Scientist: Our 79-residue minibinder covers a surface of loops and helices on a VapC45 PIN-like domain-containing protein from Pseudonocardiaceae.

The target sequence is: MKNLPSSPKNTESASKPSEPPHACSWAAPPEFYLDENAVTRSVRRFLTNLGYTCHTPPEVFGTRAESLGAADTEWLGRIAGTGWVVLNRDAKIMERPDELAAYRSAKVHMFYLPGEATRDLLLHLVETNLTNIITLSADRTPDVWKITRHGVERFVVRKRRR

The starting binder is: MSPEEREELLEYMRELLEESERRFEEYKKYGDPEAVEILRKDIKFLRKNVDNAEFVHDSKILFQIAKGGEKILNWLKAN

Computed backbone of the complex, before any changes:
């Protein structure tokens, strides 16, 4: 694994277009959407300290007061089409038909942290899985993932009939 | 990763940042405005990462920061 500087890009695409690479990946770093009340201030600060933009409910609704108690369908609608990476804690969105439909329309990547985790565990899980989160969120097709102490696994959305 | 290896990596990424910032100041004088804007964002991102790397425990993140710094610096060296 010592060939990082020379191997990948010397000649092919970079020779003439000369667009500088993005520091995190070939694309711009992902932008996150998260509610500090769900995933803690520590998680948000960890991400912002590493330079990631974190969007929050008060920003999306205009004020904290307007964001409190907002239904999941409401904030999903407001972030639809943004391409943001959602960090969340409660997977009930995937069990409720109206909310699941709003999620699918929003076209965002979603990562669930454990609902019963301590603040220290949440931060640990985000840190140890951040590179996987970034990699998975670069896929053009949004998906739902869960983050556990075993890594990042695809979240299986309940089938209706088949 | 040993503590010594970690400290060497932290120092290395600081060197990558410092040299990238130096070359960027030179590149701004003649560079394509669109490339300058991309580099400004990239170097700002790299600086945030490097300044906070000592608080990161996961080695995969540390290697990614260094890899990002290498990509930026290599581009600046070539342009």
């Amino acid at each position: 694994m010592k060939n990082l500087p020379s191997s990948p890009k010397n000649t092919e695409s970079a020779s003439k277009p000369s667009e500088p690479p993005h520091a995190c990946s070939w694309a711009a770093p992902p932008e996150f959407y998260l509610d500090e009340n769900a995933v803690t201030r520590s998680v948000r600060r960890f991400l912002t300290n590493l330079g990631y933009t974190c969007h929050t409910p008060p920003e999306v609704f205009g004020t904290r007061a307007e964001s409190l108690g907002a239904a999941d369908t409401e904030w999903l609608g407001r972030i639809a089409g943004t391409g943001w990476v959602v960090l969340n804690r409660d997977a009930k969105i995937m069990e409720r038909p109206d909310e699941l439909a709003a999620y699918r329309s929003a076209k965002v990547h979603m990562f669930y942290l454990p609902g019963e985790a301590t603040r220290d565990l949440l931060l640990h899980l985000v840190e140890t899985n951040l590179t996987n989160i970034i990699t998975l969120s670069a896929d053009r097709t949004p998906d739902v993932w869960k983050i556990t102490r075993h890594g990042v696994e695809r979240f299986v959305v309940r089938k209706r009939r088949r | 990763m040993s503590p010594e290896e970690r400290e060497e990596l932290l120092e290395y990424m600081r060197e990558l940042l410092e040299e990238s910032e130096r070359r960027f100041e030179e590149y701004k004088k003649y560079g394509d405005p669109e490339a300058v804007e991309i580099l400004r964002k990239d170097i700002k991102f790299l600086r945030k990462n490097v300044d906070n790397a000592e608080f990161v425990h996961d080695s995969k993140i540390l290697f990614q920061i260094a890899k990002g710094g290498e990509k930026i610096l290599n581009w600046l060296k070539a342009n």

Where do they meet?

Colleague: The binder's second and third helices lie across the target's Ser18–Pro29 stretch and Asn49–Tyr52, and the binder's connecting loop reaches target Glu127. All structures and binding effects here are computed, with no experimental test.

Scientist: Does mutating the binder with p.Ile38Tyr/p.His57Thr improve the predicted fit?

Colleague: No, predicted binding worsens greatly. In helix 2, Tyr38 keeps isoleucine's contact with target Pro20 but trades Glu19 for His22, and binder Trp75 also loses Glu19. In the loop, Thr57 keeps its backbone hydrogen bond to target Glu127 and adds another. These shifts don't explain so large a drop.

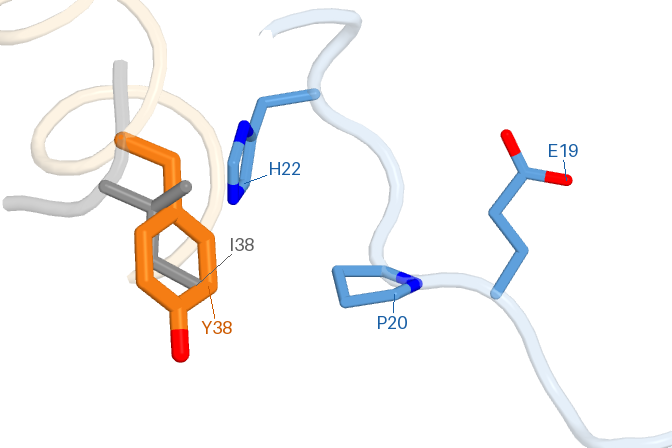
The p.Ile38Tyr site beside target Glu19, Pro20 and His22, with the old side chain gray, the new one orange and target residues blue. Here and below, any dashes link polar atoms that lie close in one sampled model; the text counts only contacts that most of the models share.

Scientist: Is p.Ala35Lys/p.Asn74Arg expected to bind worse than the starting design?

Colleague: Yes, far worse, with no reliable placement on the target. Binder Ala35 rests against target Pro20, where a long, charged lysine may fit poorly. Binder Asn74 has no steady contact, but its mutation could also contribute.

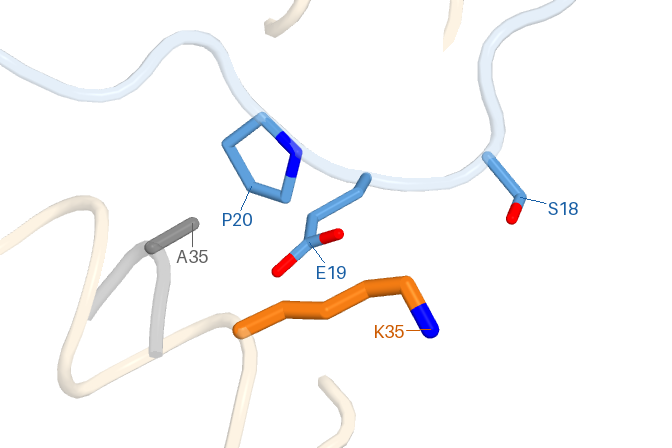
The p.Ala35Lys site near target Ser18, Glu19 and Pro20.

Scientist: What does p.Ile72Tyr/p.Trp75Arg do to the modelled complex?

Colleague: It weakens it greatly, leaving the arrangement uncertain. In helix 3, Ile72 touches target Ala23, while Trp75 covers target Ser18 through Pro21 and hydrogen-bonds to the Ser18 backbone. Aromatic rings stack well on prolines, which arginine may not match.

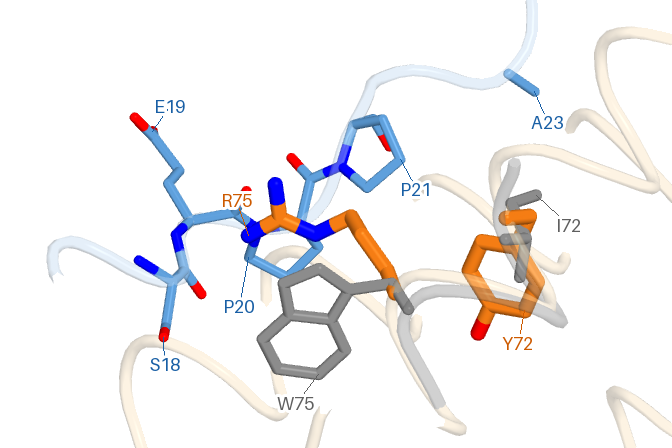
The p.Ile72Tyr/p.Trp75Arg variant laid onto the earlier pose, with target Ser18–Pro21 and Ala23.

Scientist: Could you check whether p.Lys48Arg/p.Ile61Phe gives the target a stronger predicted partner?

Colleague: No, a much weaker one, without a clear binding position. Binder Lys48 lies against target Asn49 and Gly51, and binder Ile61 against target Glu127 and Leu130. Both replacements are bulkier, so crowding is possible at either site.

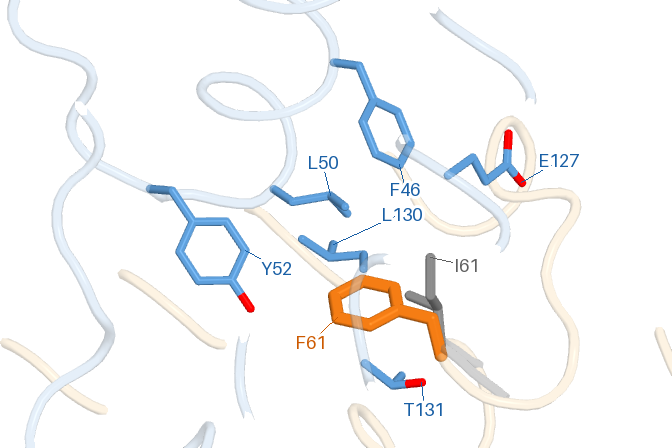
The p.Ile61Phe site laid onto the earlier pose, near target Phe46, Glu127 and Leu130.

Scientist: Does p.Glu70Phe/p.Ile72Leu improve the modelled complementarity?

Colleague: No, predicted binding falls sharply and the docking becomes unreliable. Leucine branches differently from Ile72, perhaps disturbing its contact with target Ala23. Binder Glu70 has no steady target contact, though a hydrophobic ring there might unsettle the binder itself.

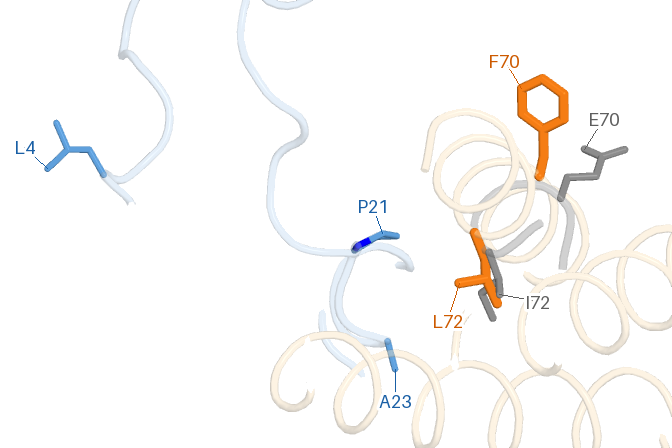
The p.Glu70Phe/p.Ile72Leu sites with target Leu4, Pro21 and Ala23.

Scientist: Is p.Asp42Ser/p.Asn52Ile a worse binder in the predictions?

Colleague: Yes, far worse, with no dependable pose. In helix 2, Asp42 touches target His22 and hydrogen-bonds to the Ala23 backbone, while Asn52 bonds to the backbone of target Asn49. Serine is shorter and isoleucine's side chain cannot hydrogen-bond, but this step can't separate their effects.

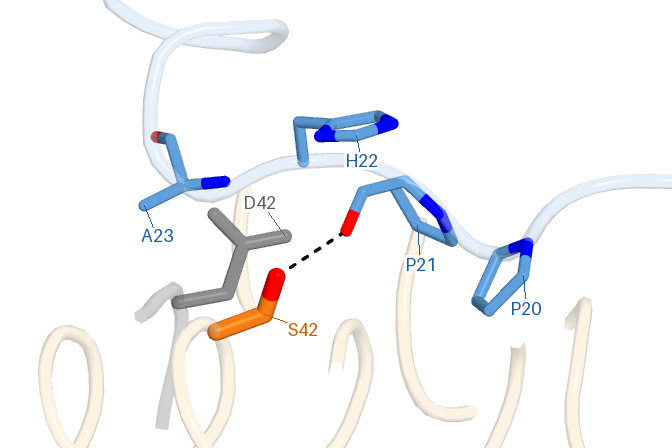
The p.Asp42Ser site near target His22 and Ala23.

Scientist: What does p.Asn52Ala/p.Lys71Glu do to the predicted strength?

Colleague: It strengthens the complex, so this becomes the working design. Ala52 gives up the hydrogen bond but nestles against target Asn49 and Leu50. That bond therefore looks dispensable, and a small side chain may suit the spot better than isoleucine. In helix 3, Glu71 touches target Ala23, whereas lysine touched Pro21. Binder Gln64 gains a backbone hydrogen bond to target Trp26, while binder Lys48 loses target Asn49 and binder Asn49 stops packing against target Leu50. Neither mutation can take sole credit.

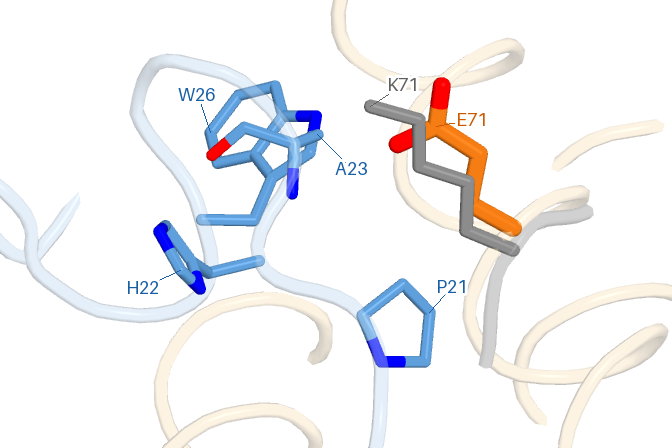
The p.Lys71Glu site with target Pro21, Ala23 and Trp26.

Scientist: Would p.Lys48Ala/p.Asp58Asn make a stronger predicted partner than that working design?

Colleague: No, a far weaker one, with uncertain placement. Alanine may be too short to reach target Gly51 as Lys48 does. Loop residue Asp58 touches target Glu127 and Thr128, bonding to Glu127 through its backbone. Asparagine could keep that bond, so any cost from this mutation is unexplained.

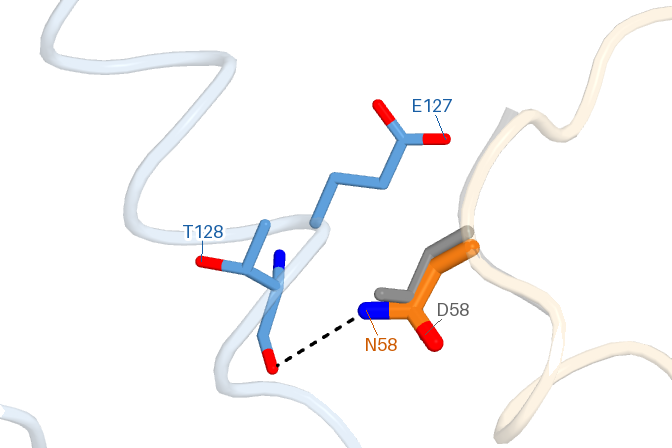
The p.Asp58Asn site beside target Glu127 and Thr128.

Scientist: Does p.Asp42Ser/p.Lys60Ser improve the predicted fit?

Colleague: Yes, modelled binding improves, and both mutations join the working design. At the start of helix 3, Ser60 hydrogen-bonds to target Thr131, replacing lysine's bond to the Thr128 backbone. A short hydroxyl side chain may suit that close approach. Asp42, by now against target Ala27, gives way to a serine with no steady contact. Binder Gln64 and Trp75 lose their bonds to target Trp26 and Ser18. Ser42 is thus tolerated here, suggesting that its earlier setback involved Ile52 or the different background.

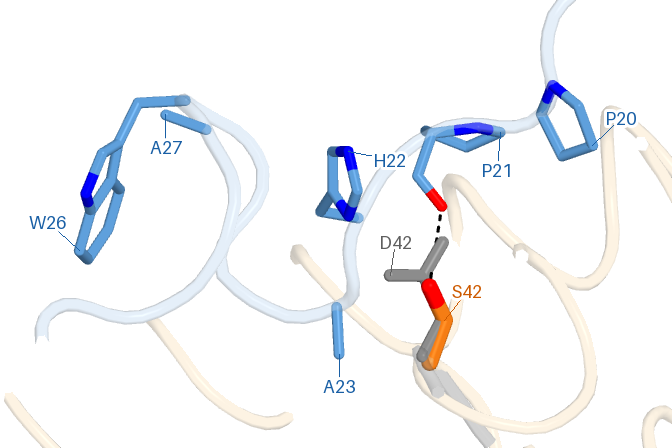
The p.Asp42Ser site with target Ala23, Trp26 and Ala27.

Scientist: Is p.Phe45Tyr/p.Trp75Tyr predicted to bind worse than the working design?

Colleague: Yes, much worse, and its position is unresolved. Phe45, in helix 2, sits against target Pro29, Gly51 and Tyr52, where an added hydroxyl may be hard to bury. A smaller ring at binder position 75 may also cover target Glu19, Pro20 and Pro21 less well.

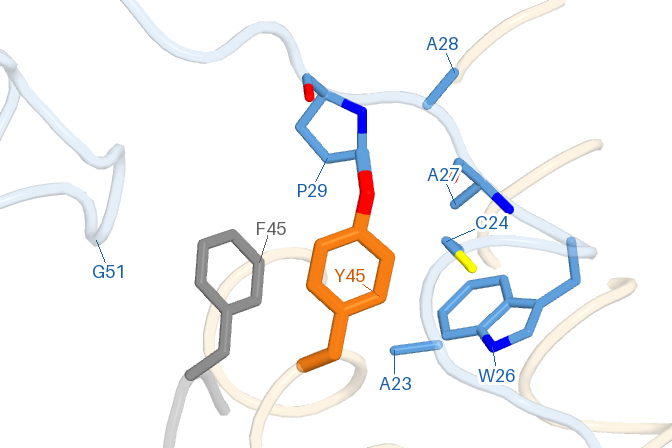
The p.Phe45Tyr site near target Trp26, Pro29 and Gly51.

Scientist: What does p.Leu39Phe/p.Ser42Ala do to the modelled complex?

Colleague: It strengthens it, and both mutations carry forward. Ala42 packs against target Trp26 and Ala27, where serine made no steady contact. Binder Leu46 and Asn49 also gain Trp26, and binder Lys41 gains target Ala27. A small nonpolar side chain plausibly lets helix 2 close around the tryptophan. Phe39 loses leucine's contact with target Pro20, but could still help indirectly.

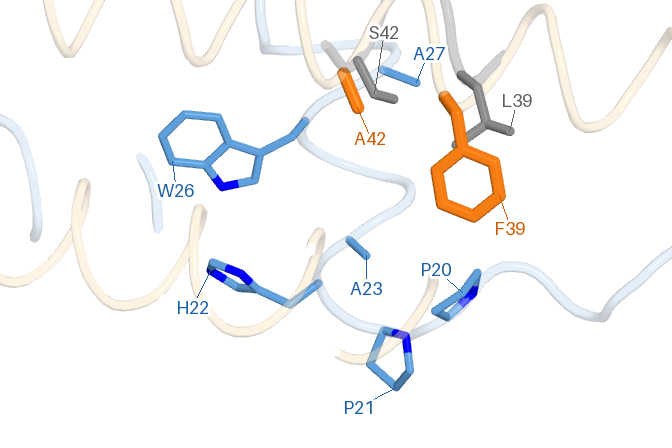
The p.Leu39Phe/p.Ser42Ala sites with target Pro20, Trp26 and Ala27.

Scientist: Could you check whether p.Phe45Leu/p.Ile65Met yields a stronger predicted partner?

Colleague: No, a far weaker one, with no trustworthy pose. Binder Phe45 now touches target Trp26 as well as Pro29, Gly51 and Tyr52, and leucine lacks its flat aromatic face. Ile65, in helix 3, only grazes target Trp26, though methionine could alter the binder's own packing.

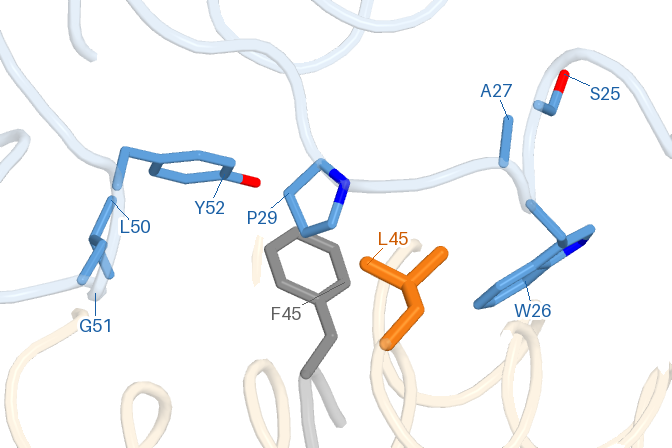
The p.Phe45Leu site among target Trp26, Pro29, Gly51 and Tyr52.

Scientist: Does p.Ala42Ser/p.Phe45Trp improve the modelled complementarity?

Colleague: No, predicted binding worsens greatly and the placement is doubtful. Serine returns a polar group to the spot facing target Trp26 and Ala27. Since an earlier working design tolerates Ser42, I suspect tryptophan is too large for the Phe45 site, but that is an inference.

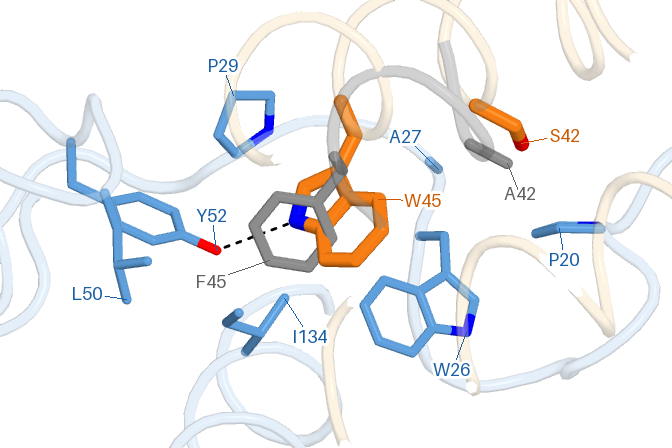
The p.Ala42Ser/p.Phe45Trp sites with target Trp26, Ala27, Pro29 and Tyr52.

Scientist: Is p.Glu11Arg/p.Met13Ala expected to bind worse?

Colleague: No, it is about equivalent, so the working design stays. Both positions lie in helix 1 and make no steady target contact before or after, which probably explains the tolerance.

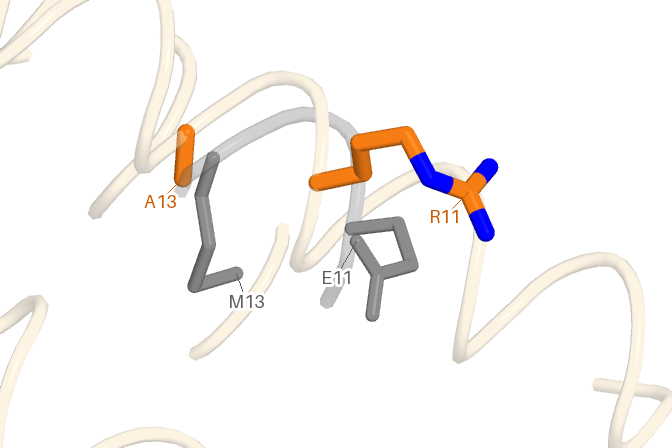
The p.Glu11Arg/p.Met13Ala sites, with no target residue close enough to draw.

Scientist: What does p.Phe45Gln/p.Gln64His do to the predicted strength?

Colleague: It weakens the complex greatly, leaving no clear arrangement. Glutamine puts a polar amide where binder Phe45 meets a largely nonpolar patch. Histidine may also disturb the contact between binder Gln64 and target Thr131.

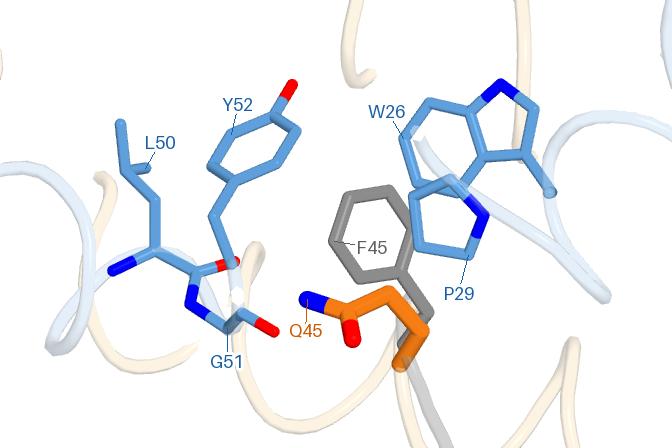
The p.Phe45Gln site laid onto the earlier pose, with target Trp26, Pro29 and Tyr52.

Scientist: Does p.Phe45Asp/p.Ile65Leu give the target a stronger predicted partner?

Colleague: No, a much weaker one, again without reliable docking. Aspartate removes the ring and would bury a charge near target Trp26 and Pro29. That seems likelier to matter than the conservative swap at binder position 65, on the fringe of the interface.

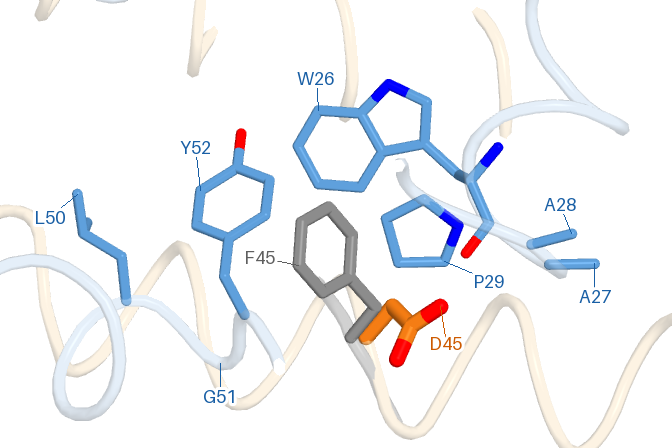
The p.Phe45Asp site laid onto the earlier pose, with target Trp26, Pro29 and Tyr52.

Scientist: Does p.Ala42Ile/p.Phe45Leu improve the predicted fit?

Colleague: No, modelled binding worsens greatly, with an uncertain pose. Branched isoleucine may crowd target Trp26 and Ala27, while leucine again removes the ring beside target Pro29 and Tyr52.

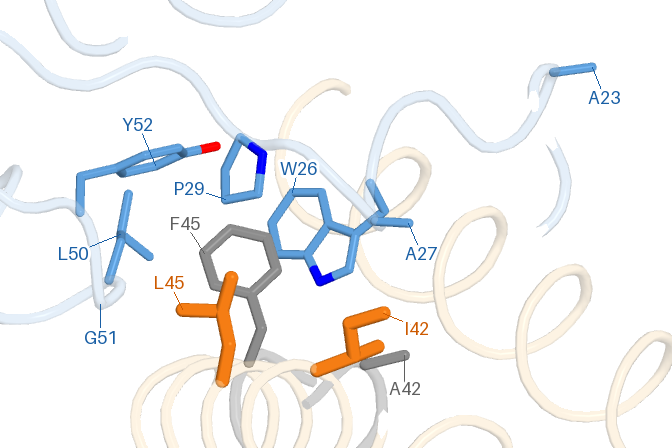
The p.Ala42Ile/p.Phe45Leu sites with target Trp26, Ala27, Pro29 and Tyr52.

Scientist: Which design comes out best overall?

Colleague: The one carrying p.Leu39Phe/p.Asp42Ala/p.Asn52Ala/p.Lys60Ser/p.Lys71Glu. It is predicted to bind far better than the start, with a confidently modelled interface.

Its sequence is: MSPEEREELLEYMRELLEESERRFEEYKKYGDPEAVEIFRKAIKFLRKNVDAAEFVHDSSILFQIAKGGEEILNWLKAN

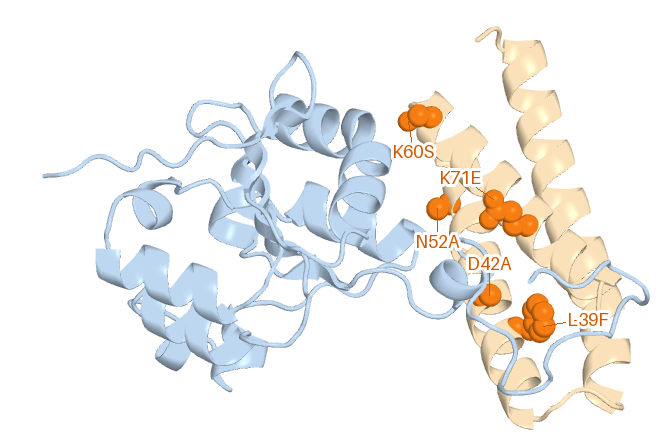
The final complex, with the target pale blue, the binder pale orange and side chains that differ from the start as orange spheres.

Scientist: So what does this target want from a binder?

Colleague: The predictions favor close, nonpolar packing around target Trp26, supplied by binder Ala42, Phe45, Leu46 and Ile72. Phe45 also reaches target Pro29, Gly51 and Tyr52, and every variant replacing it fares far worse, although each carries a second mutation.

They also favor small side chains at close approaches: binder Ala42 by target Ala27, Ala52 by target Asn49 and Leu50, and Ser60 bonding to target Thr131. Binder Asn49 bonds to the backbone of target Leu50, while the backbone of binder His57 and Asp58 holds target Glu127. Keep binder Ile61 against target Leu130, Lys48 against target Gly51 and Trp75 on target Pro20.

The predictions argue against bulk at binder positions 42 and 52, any departure from phenylalanine at 45, and loss of the tryptophan at 75. Because the mutations come in pairs, each of these single-position preferences remains an inference.